A design review of a minibinder against a PaaI family thioesterase

The surface the binder covers on this PaaI family thioesterase from Pseudomonadota combines a loop rich in aromatic and aliphatic side chains, one face of a helix, and parts of the neighboring strands. The binder, 63 residues long, meets it mainly with its second and third helices and its C-terminal tail.

Target sequence: MTSETSLGLSDQAAAAFDSTAEIPPGFFPYVSISPYIAHLGPMYQREDENGLMVIGLRIGESHLNLHRKAHGGMLAVLIDNAYGYNIARVRQQSVVTAHLSIDYLEAVEPGDWLEAHVRLTKSGGRLCFAECILRVGEREMVRANGILPIVKTAS

Starting binder: MSAEERLKKMLDELKKEDPELYEIVRKAFEEAMKRAKDEGSDSPEVTDKIYENMINLIYFHLH

Structure prediction before any mutation:
Amino acid sequence: MTSETSLGLSDQAAAAFDSTAEIPPGFFPYVSISPYIAHLGPMYQREDENGLMVIGLRIGESHLNLHRKAHGGMLAVLIDNAYGYNIARVRQQSVVTAHLSIDYLEAVEPGDWLEAHVRLTKSGGRLCFAECILRVGEREMVRANGILPIVKTAS
Amino acid sequence: MSAEERLKKMLDELKKEDPELYEIVRKAFEEAMKRAKDEGSDSPEVTDKIYENMINLIYFHLH
């Protein structure tokens, strides 16, 4: 439990070991309106030095495959959400995913604090290109690239 | 225009054009603000970023 307030929504919520895990400094809540994303459990965000949002998640039991590692499909969902959110933030544009390539480099363990770090590459008018690294501390666990066509312009 | 003012304007339009999405975003906003308060991270800077979070979700979800 972090220092400044320990009060959750209710006191019984603090009894679960995963729900009380320490959140790294600088992170504040991230809430999604996608029901699928919301089912991943509590997520957090912080701004990086380039103005992009890092999305953070504590890996718990509901995220694991049969080998008790973070499920590769769940990691893909986290990456895809991080791309879309950051494009919406930077370009104020809605996109869909046309392509997502993923290199799974190291297994992510239960209890890990996993961070999605995004880089948006400059692109033409109708396509956005993104890169993402999933990190645990300084270790790069997953590397991904995405191609995301724009489906509605803000103008 | 502040993030708060931008969100209010977007929500006013959304309430007319897509009341279902309006309610979803309103609930997400209330949840984000409550979590920030409960966790002691409800500074003005974080509050501004929560407004931006909601704006970004609207863009992310708009068809």

All structures and binding effects here are model predictions, and experiments might show something different. Each step makes one or two substitutions in the binder and is compared with the baseline, the best design up to that point.

Introducing R35Y and N56Q into the starting binder lowers its predicted affinity. Beforehand, binder Arg35 lies against target Pro29 and hydrogen bonds to the backbone of Tyr30 and Met43, while binder Asn56 rests on target Tyr85, Ala88 and Arg89. Tyrosine cannot reproduce arginine's spread of hydrogen bond donors, but the variant cannot be placed reliably, so the cause stays open. The baseline is unchanged.

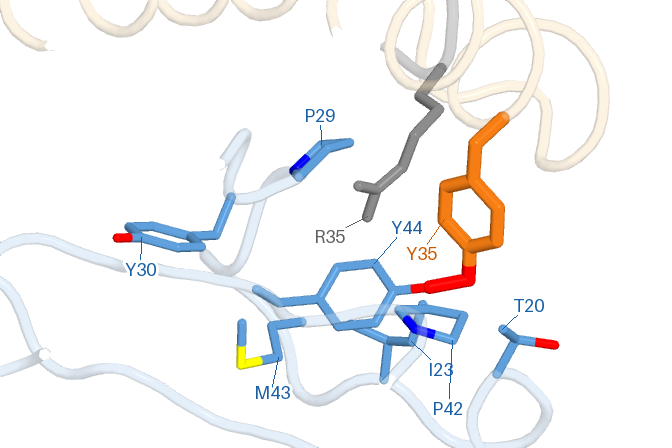
R35Y near target Pro29, Tyr30 and Met43, with the old side chain gray, the new one orange and target residues blue. These views use one predicted model apiece and draw its polar contacts as dashes; the description keeps to bonds found in a majority of the models.

For E39K with L62F, predicted binding is steady. Binder Glu39, in the second helix, hydrogen bonds to target Tyr44, and binder Leu62, in the tail, only grazes target Ser94. The variant's position on the target is uncertain, leaving no contacts to explain why reversing a charge and enlarging the tail change so little. Neither substitution is kept.

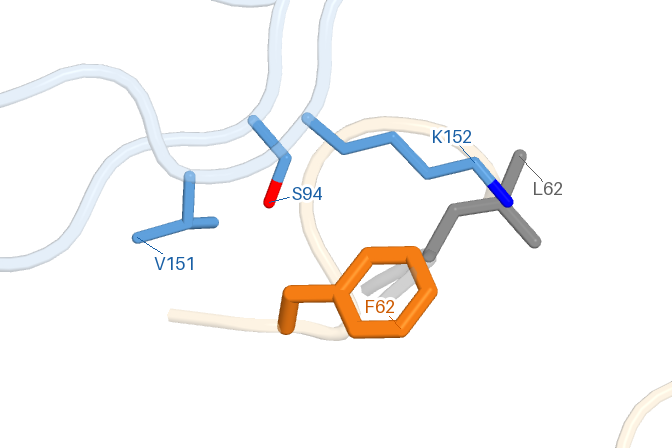
L62F near target Ser94, Val151 and Lys152, with the variant laid onto the earlier design's pose.

The modelled interface after L57V and F60N is plausibly as stable as before. Both shorten side chains on the binder's third helix. Val57 keeps target Ile33 but gives up Ser32 and Tyr85, and Asn60 keeps target Gly84 but gives up Tyr85. The starting design apparently depends little on this bulk. The pair is not carried forward.

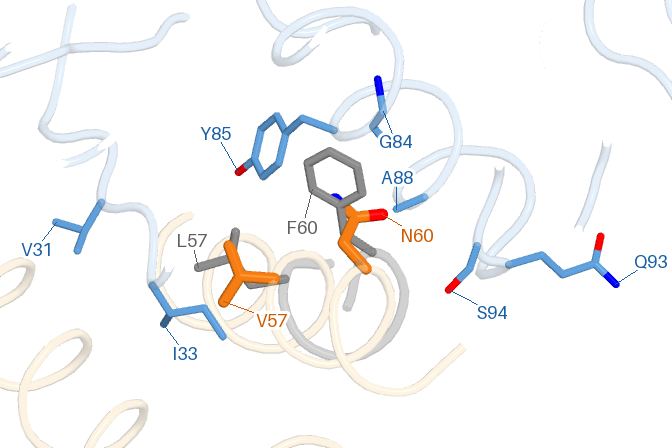
L57V and F60N near target Ile33, Gly84 and Tyr85.

Variant E39L is predicted to behave as a binder equivalent to the baseline. Leucine cannot make the glutamate's hydrogen bond to target Tyr44, but it still leans on that residue and adds target Pro29. Nonpolar contact may offset the missing bond. Glu39 stays.

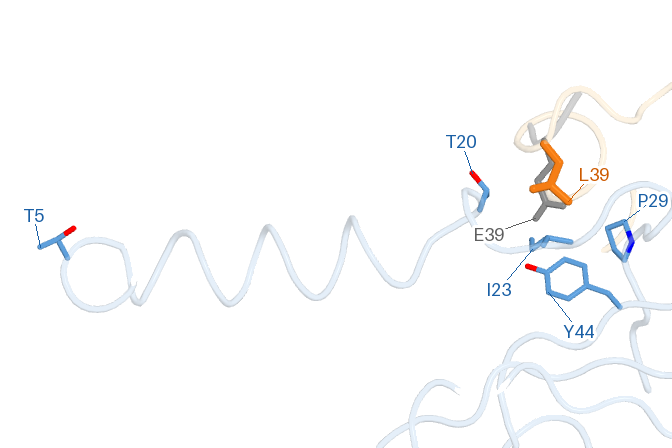
E39L beside target Pro29 and Tyr44.

When N53H is introduced into the baseline, predicted binding is greatly improved. Binder Asn53, in the third helix, already hydrogen bonds to target Gln45 and Tyr85 and sits against the latter. Histidine preserves all this, adds packing against target Tyr30 and Gln45, and hydrogen bonds to the backbone of Val31. Its ring offers both flat surface and polar nitrogens, which probably lets it bridge the target's loop, strand and helix.

Nearby, binder Asn56 gains a hydrogen bond to target Tyr85, and binder Tyr59 and Phe60 reach target Ala88. Binder Lys49 loses its salt bridge to target Glu47, and some packing on target Ser32 and Ile33 goes. This variant becomes the baseline.

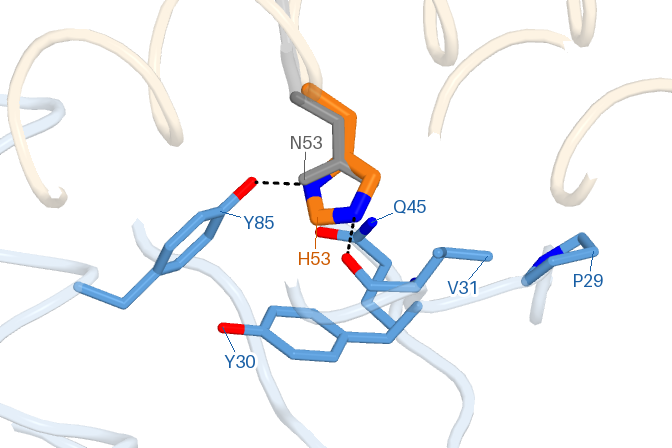
N53H among target Tyr30, Val31, Gln45 and Tyr85.

The A28V substitution sharply reduces predicted affinity. Binder Ala28, in the second helix, just brushes target Val31 and Ile33, whereas valine presses against both and Ser32. Meanwhile, binder Arg35 loses its bond to the target Tyr30 backbone, Leu57 shifts from target Ile33 to Val31, and Tyr59 loses its backbone bond to target Ser94. The branched side chain likely wedges into a gap suited to a methyl group and displaces the binder. Ala28 stays.

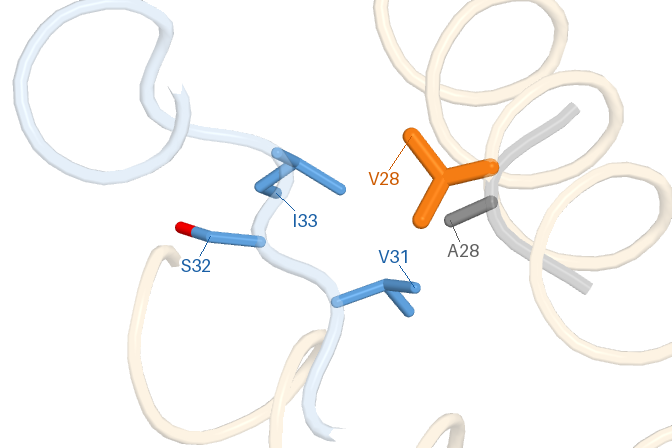
A28V against target Val31, Ser32 and Ile33.

Introducing F29W and N56A into the binder keeps its predicted affinity. Binder position 29 has no lasting contact with the target as either residue. Ala56 drops the hydrogen bond to target Tyr85 but touches Tyr85, Ala88 and Arg89. Binder His53 also loses packing on target Gln45, and binder Leu57 on target Tyr85. The contacts do not clearly show why these losses are tolerated, and the baseline stands.

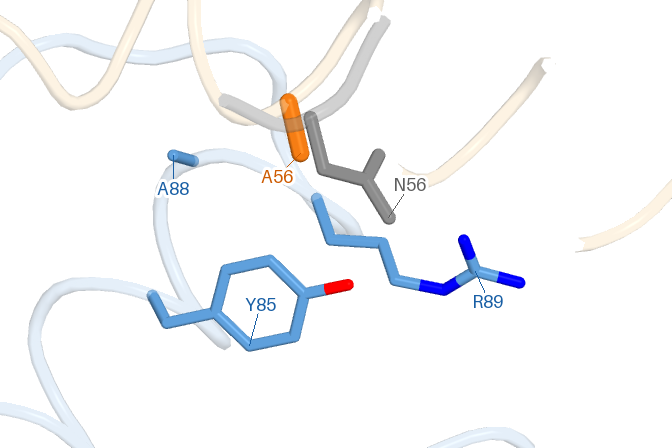
N56A beside target Tyr85, Ala88 and Arg89.

For A32V with H53P, predicted binding is much lower, and the variant has no dependable pose. Binder Ala32 had been resting on target Val31, where valine may crowd it. Proline removes the His53 side chain that links target Val31, Gln45 and Tyr85, and it tends to disrupt helices. Either could be responsible, and both are discarded.

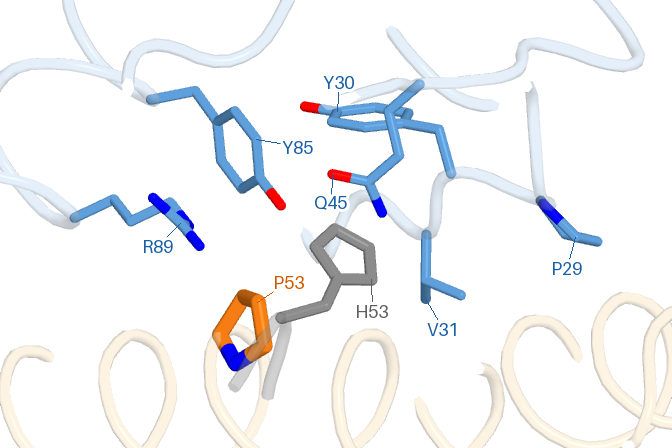
H53P near target Tyr30, Val31, Gln45 and Tyr85.

The modelled interface after S41L and H63P is plausibly more stable. Binder Ser41, in the loop between the second and third helices, has no regular target contact, and leucine there lightly touches target Phe27, Phe28 and Pro29. In the baseline, terminal His63 lies on target Asp80, Val95 and Val96 and hydrogen bonds to Thr97, while proline merely skims Lys152.

The backbone bond to target Ser94 passes from binder Tyr59 to Leu62, and binder His61 regains target Ile33. The gain could come from the repositioned tail or from leucine's nonpolar surroundings. Both substitutions enter the baseline.

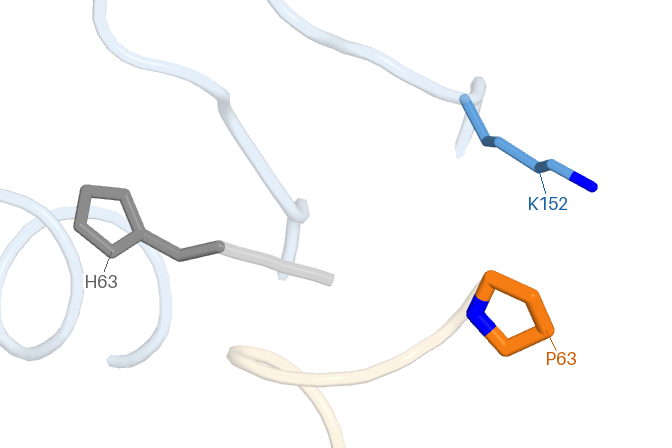
H63P near target Lys152, with the old binder laid onto the new pose.

Variant L57Q with P63N is predicted to behave as a compromised binder. Gln57 keeps leucine's contacts with target Ile33 and Tyr85 and adds Ser32, along with hydrogen bonds to Tyr30 and the Ile33 backbone. Asn63 settles on target Val151. However, binder Arg35 and Asn56 lose their bonds to target Tyr30 and Tyr85, respectively, and binder Tyr59 leaves target Ala88. The new bonds may not repay these losses or the burial of an amide. The pair is dropped.

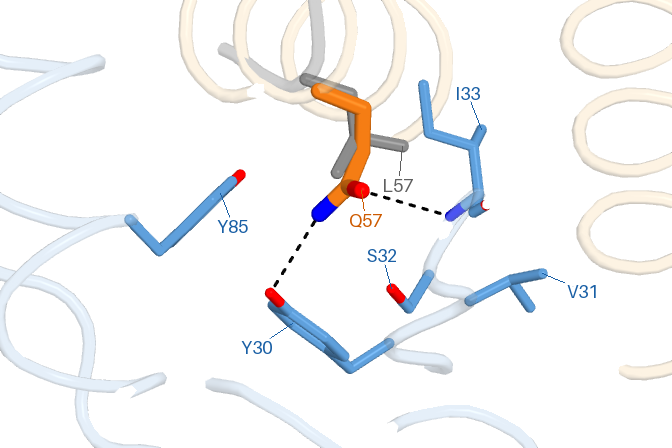
L57Q among target Tyr30, Ser32, Ile33 and Tyr85.

When V46M and L62R are introduced into the baseline, predicted binding is weakened. Met46, in the third helix, touches target Phe28 as valine does, but binder Ile50 loses that ring and binder Ala36 loses target Pro29. Arg62 lacks leucine's backbone bond to target Ser94. The longer methionine may loosen the fit on the loop, or arginine may unseat the tail. Neither is retained.

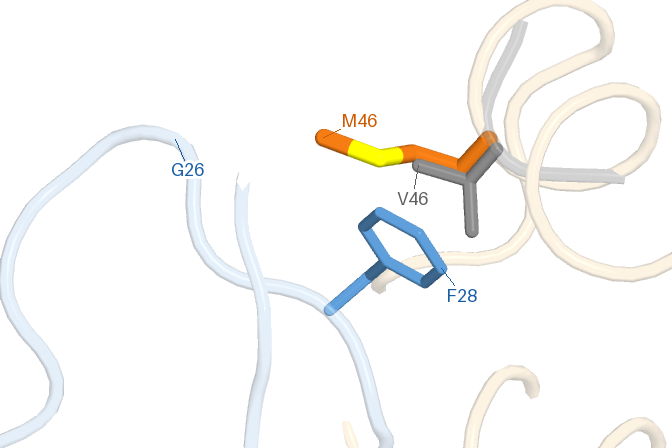
V46M beside target Gly26 and Phe28.

The paired substitutions I50V and N56Y reduce predicted affinity. One carbon shorter than isoleucine, binder Val50 scarcely reaches target Phe28. Tyr56 still lies on target Tyr85 and Arg89, but without the hydrogen bond to Tyr85. Each removes an interaction, so both may contribute, and the baseline holds.

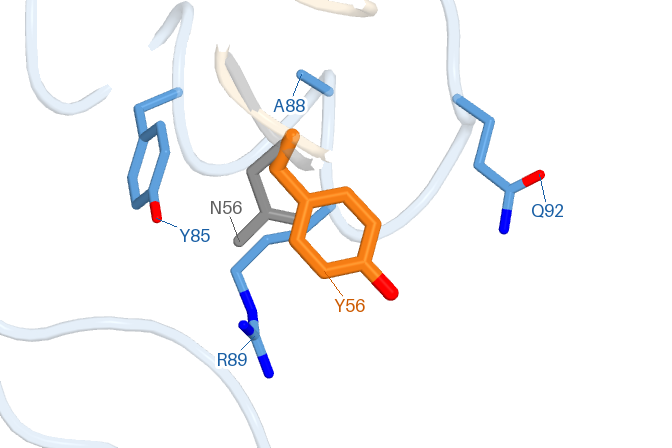
N56Y near target Tyr85, Ala88 and Arg89.

Introducing N56A alone into the binder lowers its predicted affinity. Alanine still touches target Tyr85 and Arg89, but the hydrogen bond to Tyr85 goes, as does binder His53's packing on target Gln45. This suggests that Asn56 supports the polar network around His53. Its value seems to depend on context, because the same substitution was tolerated alongside F29W in an earlier baseline, where alanine also reached target Ala88. Asn56 stays.

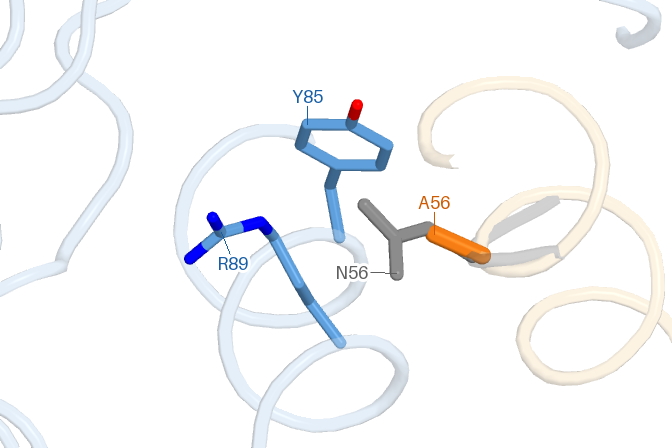
N56A next to target Tyr85 and Arg89.

For N56A with H61F, predicted binding is lower. The losses of the previous step recur, and Phe61, ending the third helix, meets target Ile33 just as histidine does. Binder Tyr59 and Leu62 pick up target Ala154 and Lys152, while binder Arg35 and Phe60 leave target Pro42 and Asn81, respectively. N56A could account for the decline, and phenylalanine does not rescue it. Both are set aside.

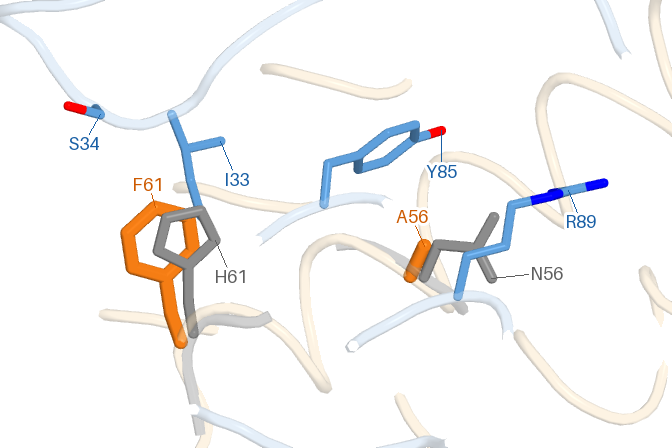
N56A and H61F near target Ile33, Tyr85 and Arg89.

The modelled interface after Y59Q and P63E is plausibly less stable. Binder Tyr59 covers target Ala88 and Gln92, whereas glutamine only brushes Gln92, Ala154 and Ser155. Glu63 hovers by target Ser94 and forms no salt bridge with Lys152. Binder Glu52 also loses its salt bridge to target Arg89, and binder Phe60 slips off target Asn81 and Tyr85. Losing the broad tyrosine ring may loosen this helix, though the glutamate's part is not isolated. The baseline remains.

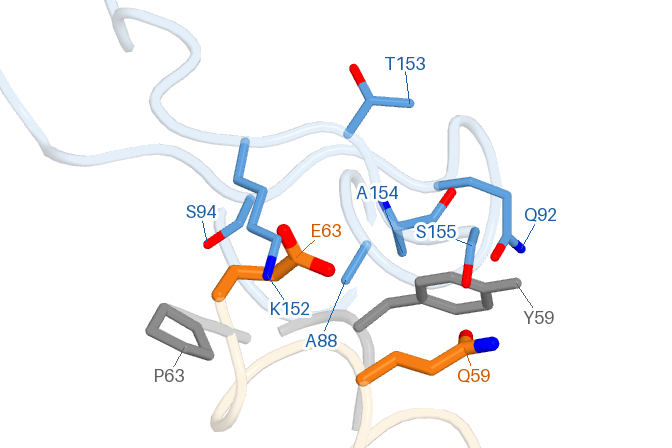
Y59Q and P63E near target Ala88, Gln92, Ser94 and Lys152.

Variant L41H with L62F is predicted to be a poorer binder. Of the target loop residues that Leu41 grazes, His41 retains only Phe27. Phe62 turns to target Ile33 and forfeits the backbone bond to Ser94, while binder Pro63 meets target Val151. A more polar residue by the nonpolar loop and a diverted tail are both possible causes. Both leucines stay.

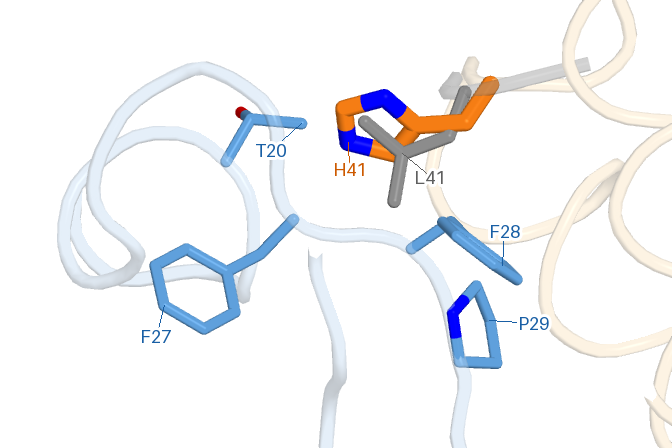
L41H near target Phe27, Phe28 and Pro29.

When F60Q and P63N are introduced into the baseline, predicted binding is improved. Binder Phe60 lies on target Asn81, Gly84, Tyr85 and Ala88, with a backbone bond to Ser94. Glutamine loses that bond but keeps the packing on Gly84, Tyr85 and Ala88, and its amide hydrogen bonds to Asn81. Asn63 makes only glancing contact with target Ser94, Val151 and Lys152. Binder Tyr59 and Leu62 both reach target Ala154, and Leu62 adds Lys152.

Glutamine seems well matched to this partly polar patch, and its length may explain why it makes a bond that the earlier Asn60 did not. It is never tested alone, so the credit belongs to the pair, which joins the baseline.

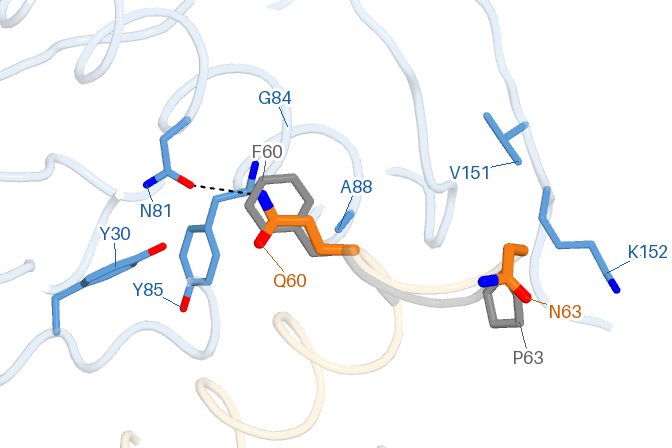
F60Q and P63N near target Asn81, Gly84, Tyr85 and Lys152.

The L41V and K49F substitutions together are predicted to be neutral for affinity. Val41 trades leucine's light touches along the target loop for firmer contact with Phe28. Phe49, in the third helix, keeps lysine's contact with target Phe28 and adds Glu47, while binder His53 loses packing on target Gln45. These changes may cancel, and neither substitution is adopted.

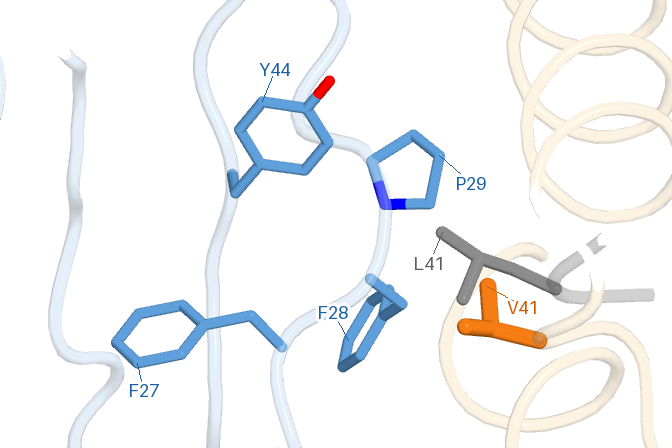
L41V beside target Phe27, Phe28 and Pro29.

Introducing R35Q and K49R into the binder leaves its predicted affinity about the same. Gln35 stays on target Pro29 and hydrogen bonds to Tyr44, but gives up Pro42 and the backbone bonds to Tyr30 and Met43. Arg49 keeps target Phe28 and forms a salt bridge with Glu47, though it also approaches the like charge of Arg89. Gains and losses plausibly balance, and the baseline is unchanged.

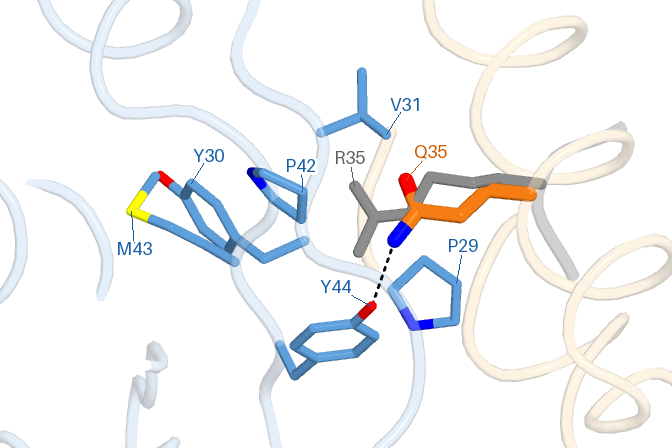
R35Q near target Pro29, Tyr30, Met43 and Tyr44.

The best design overall differs from the start by S41L, N53H, F60Q and H63N. Its predicted binding is far better, and its interface is modelled with confidence.

Final binder: MSAEERLKKMLDELKKEDPELYEIVRKAFEEAMKRAKDEGLDSPEVTDKIYEHMINLIYQHLN

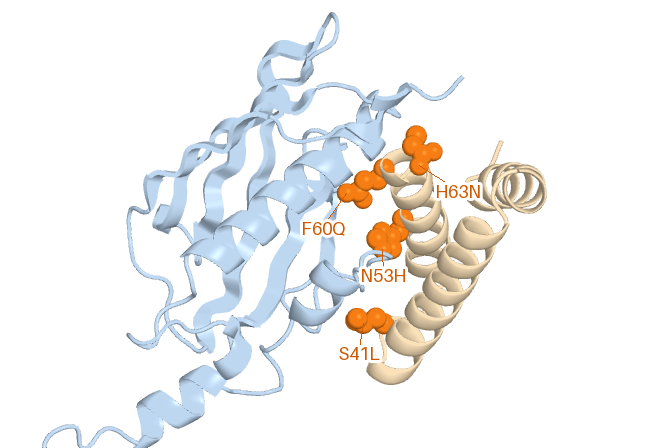
The whole final complex, with the target pale blue, the binder pale orange and side chains that differ from the start as orange spheres.

The predictions favor a binder with a polar center and closely fitted nonpolar surroundings. The clearest preference is histidine at binder position 53, linking target Tyr30, Val31, Gln45 and Tyr85. Beside it, they favor Asn56 bonding to target Tyr85 and, on evidence from paired substitutions, Gln60 reaching target Asn81 and an aromatic Tyr59 over target Ala88 and Gln92. Binder Glu52 supplies a salt bridge to target Arg89.

Along the target loop, the favored designs keep compact aliphatic side chains, with binder Val46 and Ile50 on Phe28, Leu57 on Ile33, and leucine or valine at position 41. Alanines at binder positions 28, 32 and 36 lie close to this loop, and Arg35 bonds to the target backbone, though glutamine is tolerated there alongside Arg49. Position 39 accepts glutamate or leucine. In the tail, the predictions favor Leu62 with its backbone bonded to target Ser94, while position 63 needs little contact of its own.

The predictions argue most directly against valine at binder position 28 and against trimming Asn56 to alanine on its own. Less certainly, they disfavor proline at 53, glutamine at 57 and a larger residue at 62 once the tail is seated. Added contacts are not enough to recommend a substitution when the binder loses its existing hydrogen bonds to make them.